# A nanobody against an Anaerosphaera DUF2922 protein

The target was a DUF2922 domain-containing protein from Anaerosphaera.

Target sequence: MENAKSLELELSDVNEKVLKLSMFDPKDDIAREDIVNFEQAIVSSNVFLGPTGNIKEVSKAYIKEINIKEIL

Starting nanobody, numbered sequentially along the chain: QVKLEESGGGSVQTGGSLRLTCAASGRTYSIGFVGWFRQAPGKEREFVSGIRWDGGSTGYADSVKGRFTISRDNAKNTVDLQMNSLKPEDTAIYYCAASQFSLPAPGAELYKYWGQGTQVTVSS

Predicted structure:
């Protein structure tokens, strides 16, 4: 049985278009401060380009966890 | 922790072929994207090719398009780089790298895990 866990992010560019990004196997205790720090890093570095321009913020962040129980 | 191990390097003549394999072990469920990089003596490490761990999208540097093919074997936790029509300019140490992110990242800074490298030498 494999439990899949990811940090799902929506990155908004300067024209408010969204780039979706997943980070697999995030740490267990993700807090708001971690998201704020990540936002500052990607905005200052421009490592991810938005659909229509530079990324200006992380507009959504959530943990996605999928648990699969195999019956057959 | 993810461990990456490259194999398949060696020497060939111009026009020859080699197949590199990157074997991943450990926390492989943390891998989002795998890339191959290369570094020739005196040069910066450069992106060669990459593939999403789920086998979806692939990417290639312009200098290798049409000659190199990247693929993933889900059952073996390996990523292969088939290199055809090799040129002396392809001579380098080839590194396998893995990122936790789902998007292709041509820059080395987004790759958390790195193999130790395998030498590819193409003679004229």

All structures and binding effects described here were computed, and none was measured.

## CDR3 and the target's L21–F24 strand

In round 1, the nanobody mutations Y29R/F101V/S102D/E109S made for a far worse predicted binder than the parent, the best design up to that point. In the parent, F101 lay against target L21, M23, F38 and F48, and S102 hydrogen-bonded to the backbone of target S22. Y29 touched target D25, and E109 grazed target V47. The variant could not be placed reliably. Valine may have underfilled the hydrophobic site, although no single mutation could be blamed.

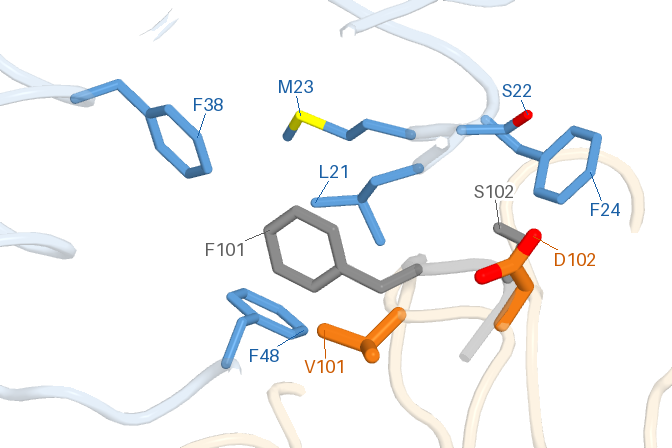
F101V and S102D laid onto the parent's pose near target L21–F24, F38 and F48, with old side chains gray, new ones orange and target residues blue. In every panel, a dashed line is a polar contact in that particular model; only those that persist from model to model count as bonds in the text.

For round 2, our model estimated that L103Y boosted binding, and the variant became the parent. Leucine had contacted target L19, L21 and F48. Tyrosine kept L19 and F48 and added a hydrogen bond to the backbone of target L49, while neighbouring S102 lost its packing against target S22 and F24. A ring with a polar tip plausibly suited this hydrophobic patch with a backbone group within reach.

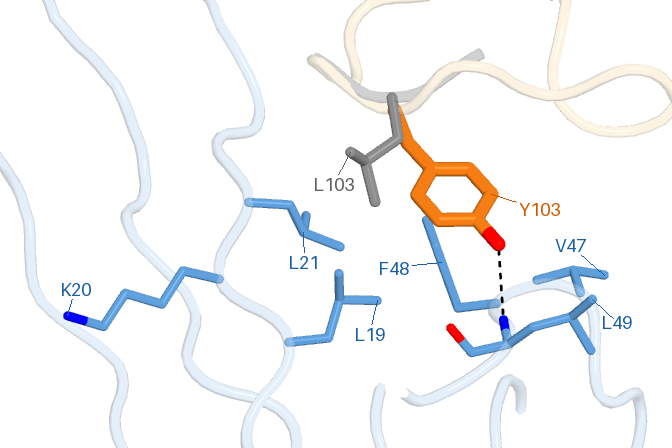
L103Y beside target L19, L21, F48 and L49.

According to the structural model, R27I/S30G/F101I/Y103D in round 3 sharply decreased binding. No dependable complex emerged. The mutations removed the salt bridge from R27 to target D25, the S30 side chain beside it, and both aromatic rings at 101 and 103. Aspartate also brought a charge to the patch at target L19 and F48, where burying it would probably be costly.

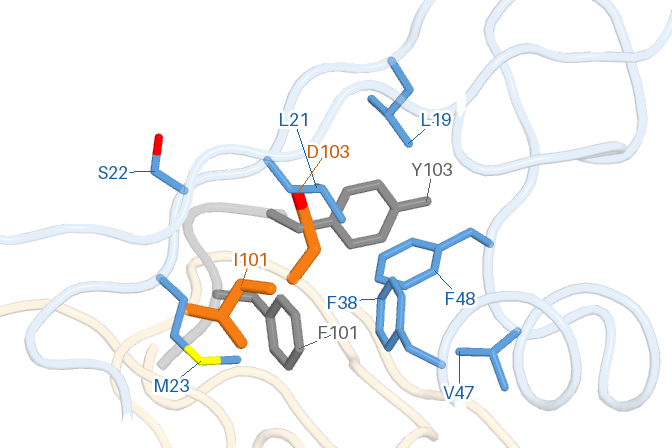
F101I and Y103D near target L19, L21, M23, F38 and F48.

## CDR1 and CDR3 around target F24 and D25

The predicted binding outlook for Y29F/S30G/I31L in round 4 was strongly negative. Y29 had rested against target E2 and D25, S30 had touched D25, and I31 had only brushed target F24. Although the mutations looked mild, the variant's position on the target was uncertain. Losing hydroxyl groups beside acidic residues may have mattered, as may a change in loop shape.

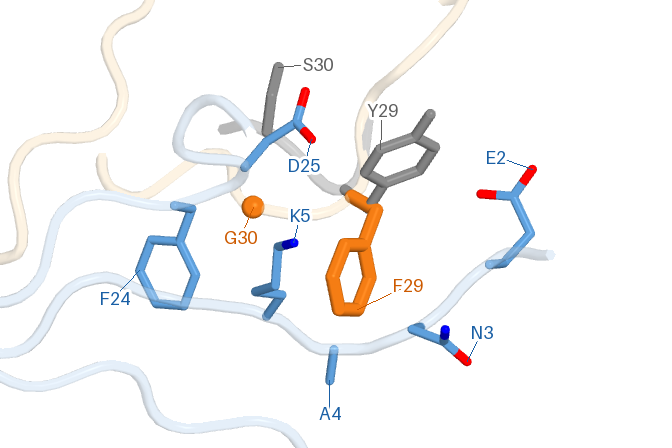
Y29F and S30G laid onto the parent's pose near target E2, F24 and D25.

In round 5, R27E/S30E/F101Y was predicted to make a much poorer binder, and it yielded no trustworthy complex. R27 and S30 had both contacted target D25, so the glutamates probably replaced attraction with repulsion. Tyrosine also added a hydroxyl where F101 had met only nonpolar side chains.

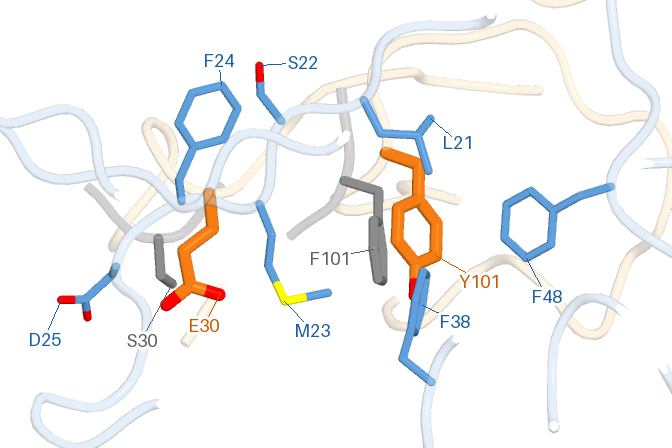
F101Y and S30E near target L21, M23, D25, F38 and F48.

Our model estimated that G32F/Y103W/L110F, in round 6, greatly diminished binding. G32 had lain just within reach of target F24, Y103 against target L19 and F48, and L110 against target V47 and F48. Each mutation added bulk, so crowding was a reasonable explanation, but the variant was not placed well enough to confirm it.

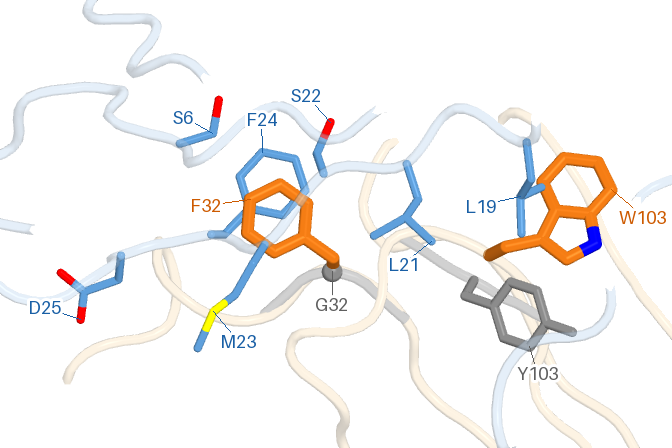
Y103W and G32F laid onto the parent's pose near target L19, L21 and F24.

The structural model indicated that Y29R/F101L/A105G/E109S in round 7 markedly decreased binding, again leaving the complex unresolved. Leucine kept position 101 hydrophobic but lacked the flat ring that had reached from target L21 to F48. Y29 and E109, which had contacted target E2/D25 and V47 respectively, were also replaced. A105 had made no lasting contact, though glycine there could have loosened CDR3.

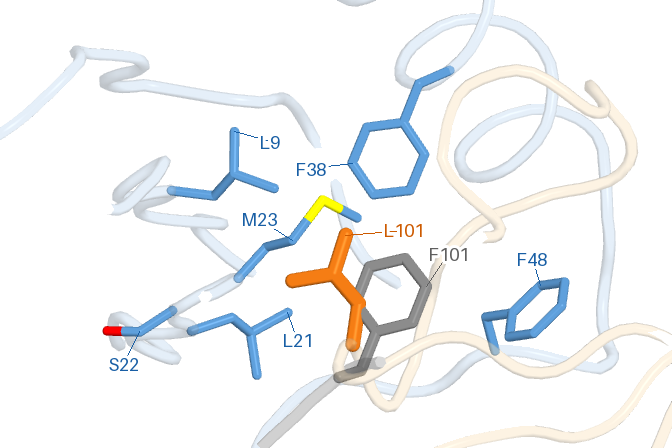
F101L among target L9, L21, M23, F38 and F48.

In round 8, the computed outlook for R27S/I31L/S102R was very unfavorable, with no credible binding arrangement. Serine at 27 could not preserve the salt bridge to target D25, and I31L reshaped a residue at the fringe of target F24. S102 had paired backbone to backbone with target S22. Arginine could do the same in principle, but its long side chain may have fitted poorly so near the strand.

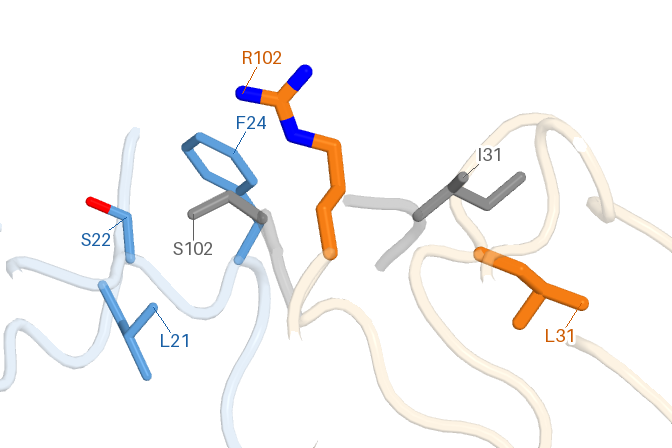
S102R and I31L near target L21, S22 and F24.

Round 9 tested F101W/Y103L/A105V/E109D, which made for a far weaker predicted binder. Here the new contacts could be read. W101 kept target L21, M23 and F38 and reached L9 and S22, but lost F48. L103 touched target L19 and L21, giving up F48 and the hydrogen bond to L49. D109 no longer held target V47, and L110 also left F48. New contacts from V105 to target F48 and from S102 to target S22 evidently did not compensate, suggesting that CDR3 had shifted into a poorer fit over V47 and F48.

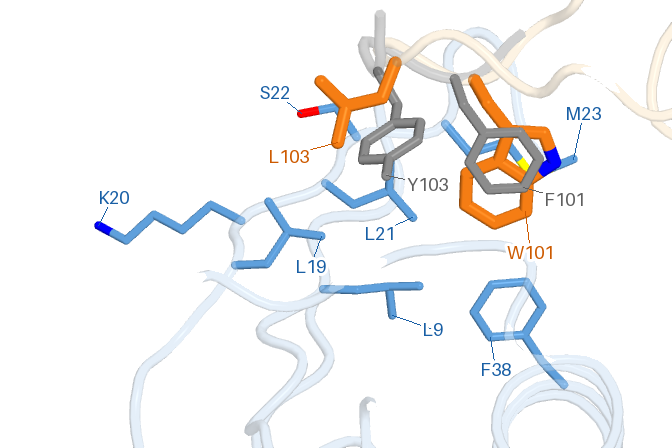
F101W and Y103L beside target L9, L19, L21, M23 and F38.

For round 10, our model estimated that Y29L/S30K/G32N/Y103R severely diminished binding, and it gave no reliable placement. Lysine at 30 might have complemented target D25. However, the variant also lost the Y29 ring beside target E2 and D25, gained a side chain at 32 near target F24, and brought a charge to the hydrophobic site of Y103.

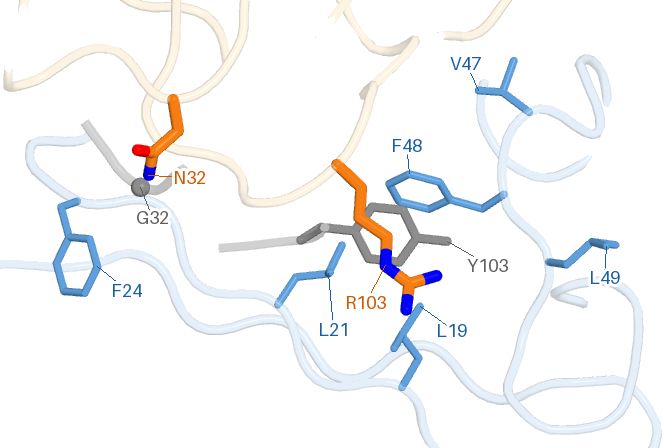
Y103R and G32N near target L19, F24, F48 and L49.

## The margins of the interface

According to the structural model, G32V alone, in round 11, greatly decreased binding. Glycine had made only marginal contact with target F24, yet the valine variant could not be positioned with confidence. The site may have lacked room for a side chain, or CDR1 may have needed a backbone conformation that glycine adopts easily. Either reading also fitted the variants carrying phenylalanine and asparagine there.

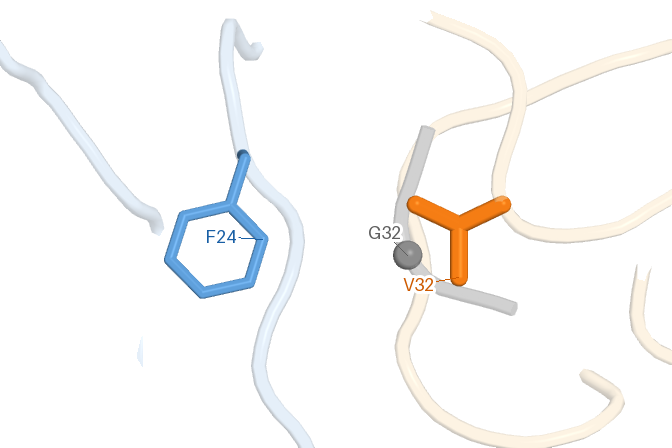
G32V beside target F24.

The predicted outlook for E109S in round 12 was strongly negative, and the complex was again poorly defined. E109 had leaned against target V47, presumably through the nonpolar part of its side chain, which serine largely lacks. That modest contact hardly explained so large an effect, and glutamate may also have supported the CDR3 conformation. This mutation could by itself have accounted for rounds 1 and 7, weakening their evidence about Y29 and F101.

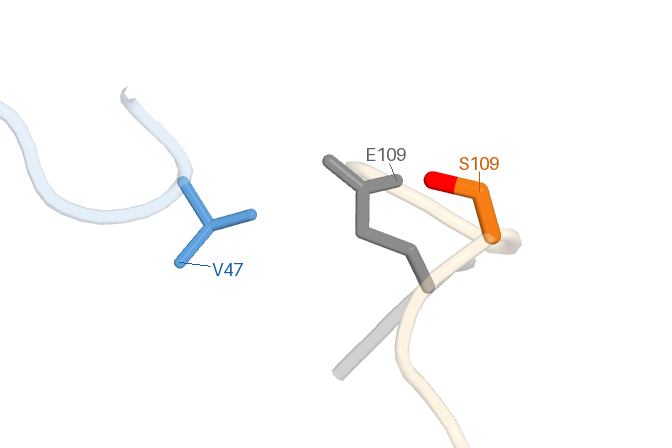
E109S laid onto the parent's pose beside target V47.

In round 13, S30G/D54R/A108Q made for a better predicted binder, and all three mutations were carried forward. D54 in CDR2 had made no persistent contact, whereas R54 lay against target F24, consistent with arginine's ability to rest on aromatic rings. Where S30 had contacted target D25, G30 only skimmed F24 and D25. Y29 left D25 and gained target A4, K5 and F24, while Q108 remained clear of the target. Broader coverage of F24 was a plausible cause, though no mutation was isolated. S30G, also present in rounds 3 and 4, was evidently acceptable in this context.

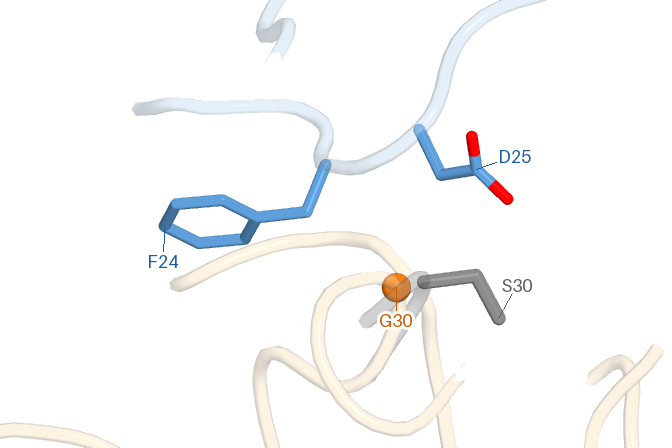
S30G beside target F24 and D25.

Our model estimated that G107A, in round 14, left binding essentially unchanged, so the parent was retained. Neither residue engaged the target. The contact between E109 and target V47 disappeared without evident cost, suggesting that its loss was not the main problem in round 12.

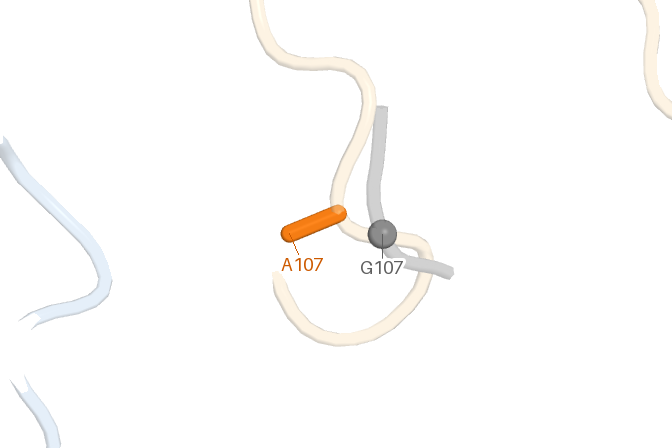
G107A, with no target residue close enough to be drawn.

## Contact residues and their neighbours in the CDRs

The structural model indicated that Y29F/R54H/Y103G/E109L in round 15 steeply decreased binding, with no settled arrangement on the target. The mutations took the hydroxyl from Y29, which lay against target A4, K5 and F24, and shortened the residue at 54 that reached F24. They also removed the Y103 side chain from target L19 and F48. Leucine at 109 might have suited target V47, but could not be judged amid these changes.

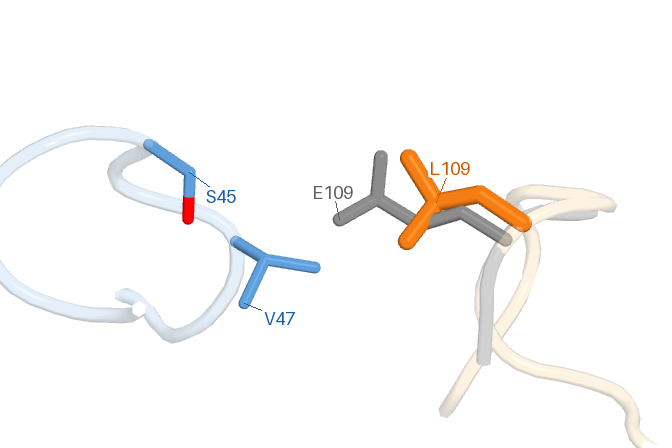
E109L laid onto the parent's pose near target S45 and V47.

For Y29S/F101L/Y103W/E109T in round 16, the computed outlook was very poor, and no convincing complex formed. Serine was probably too small to span target A4, K5 and F24 as Y29 had. The variant also exchanged the ring at 101 for leucine, enlarged the residue beside target L19 and F48, and shortened the one at target V47. Any of these could have contributed.

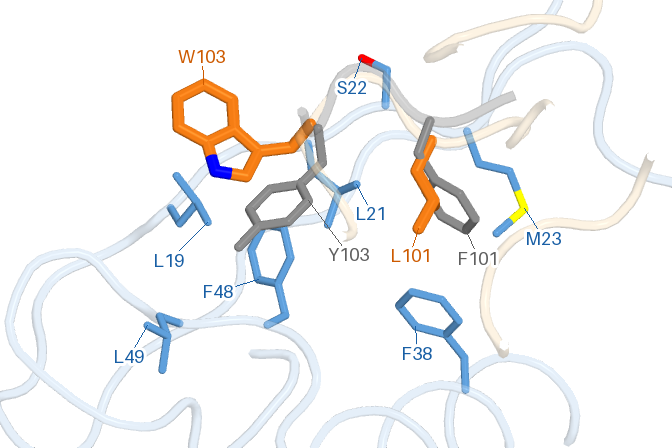
F101L and Y103W near target L19, L21, M23, F38 and F48.

In round 17, R27N/Q100L/S102G was predicted to give a much worse binder, whose placement remained uncertain. Q100 had contacted target M23 and hydrogen-bonded to the backbone of F24 and D25, while S102 had bonded to that of target S22. Leucine and glycine could retain backbone pairing but offered no side-chain hydrogen bonds. Asparagine also removed the charge that R27 had presented to target D25, so the variant probably weakened the polar anchoring along this whole segment.

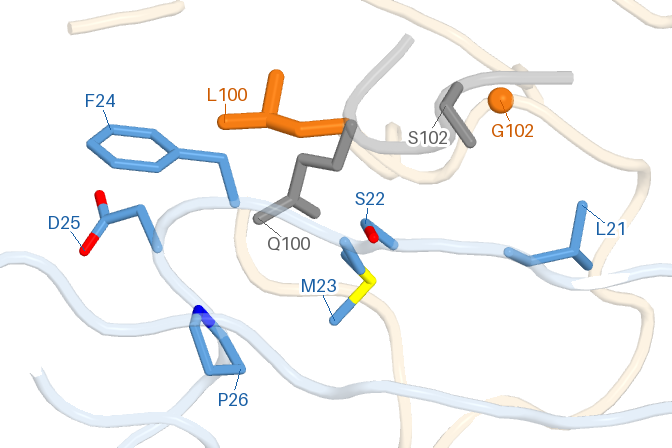
Q100L and S102G along target L21–P26.

For round 18, our model estimated that F33Y/R52E/P104A/P106N boosted binding, and the variant was adopted. None of these positions held a stable target contact before or after. S102 regained its packing against target S22, while Y103 lost target L19, F48 and the hydrogen bond to L49. The contacts therefore did not explain the gain. Replacing the prolines may have let CDR3 settle differently, but their effect could not be separated from those of F33Y and R52E.

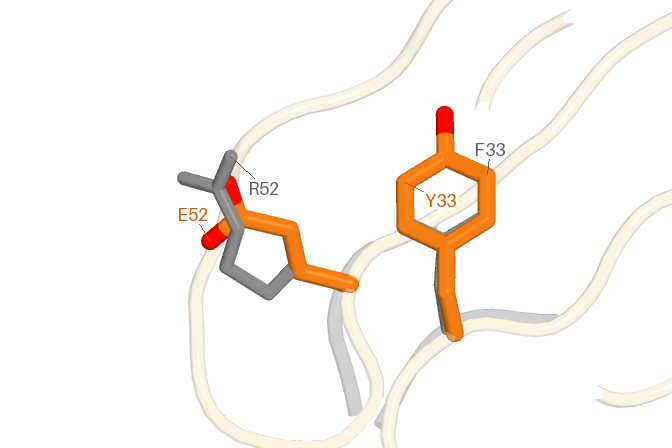
F33Y and R52E, with no target residue close enough to be drawn.

## The interface as a whole

The round 18 variant was the best overall, with a confidently modelled interface and far better predicted binding than the starting nanobody. It carried S30G/F33Y/R52E/D54R/L103Y/P104A/P106N/A108Q.

Final sequence: QVKLEESGGGSVQTGGSLRLTCAASGRTYGIGYVGWFRQAPGKEREFVSGIEWRGGSTGYADSVKGRFTISRDNAKNTVDLQMNSLKPEDTAIYYCAASQFSYAANGQELYKYWGQGTQVTVSS

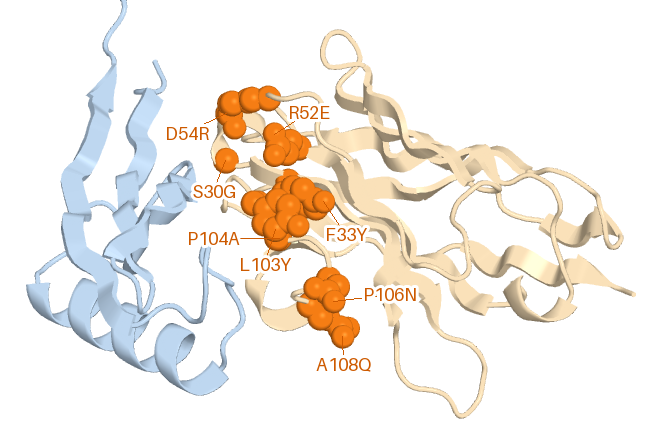
The whole final complex, with the target pale blue, the nanobody pale orange and the side chains that differ from the start shown as orange spheres.

The predictions favored a CDR3 that paired with the target's S22–F24 strand through Q100 and S102, both able to add side-chain hydrogen bonds. Between them, F101 set a nonpolar ring against target L21, M23, F38 and F48, while L110 supplied an aliphatic side chain for target V47 and F48. Outside CDR3, the positive R27 formed salt bridges with target E2 and D25, the aromatic Y29 covered target A4, K5, F24 and D25, and the long side chain of R54 lay on F24. These preferences rested on the modelled contacts and on combined mutations, so their individual weights remained unknown.

Single mutations gave firmer evidence, favoring glycine over valine at 32, glutamate over serine at 109, and tyrosine over leucine at 103, although Y103 no longer contacted the target in the final design. The predictions argued against added bulk at 32 and a shortened side chain at 109. More tentatively, they disfavored acidic residues facing target D25, charges in the hydrophobic patch around target F48, and any tested replacement of F101.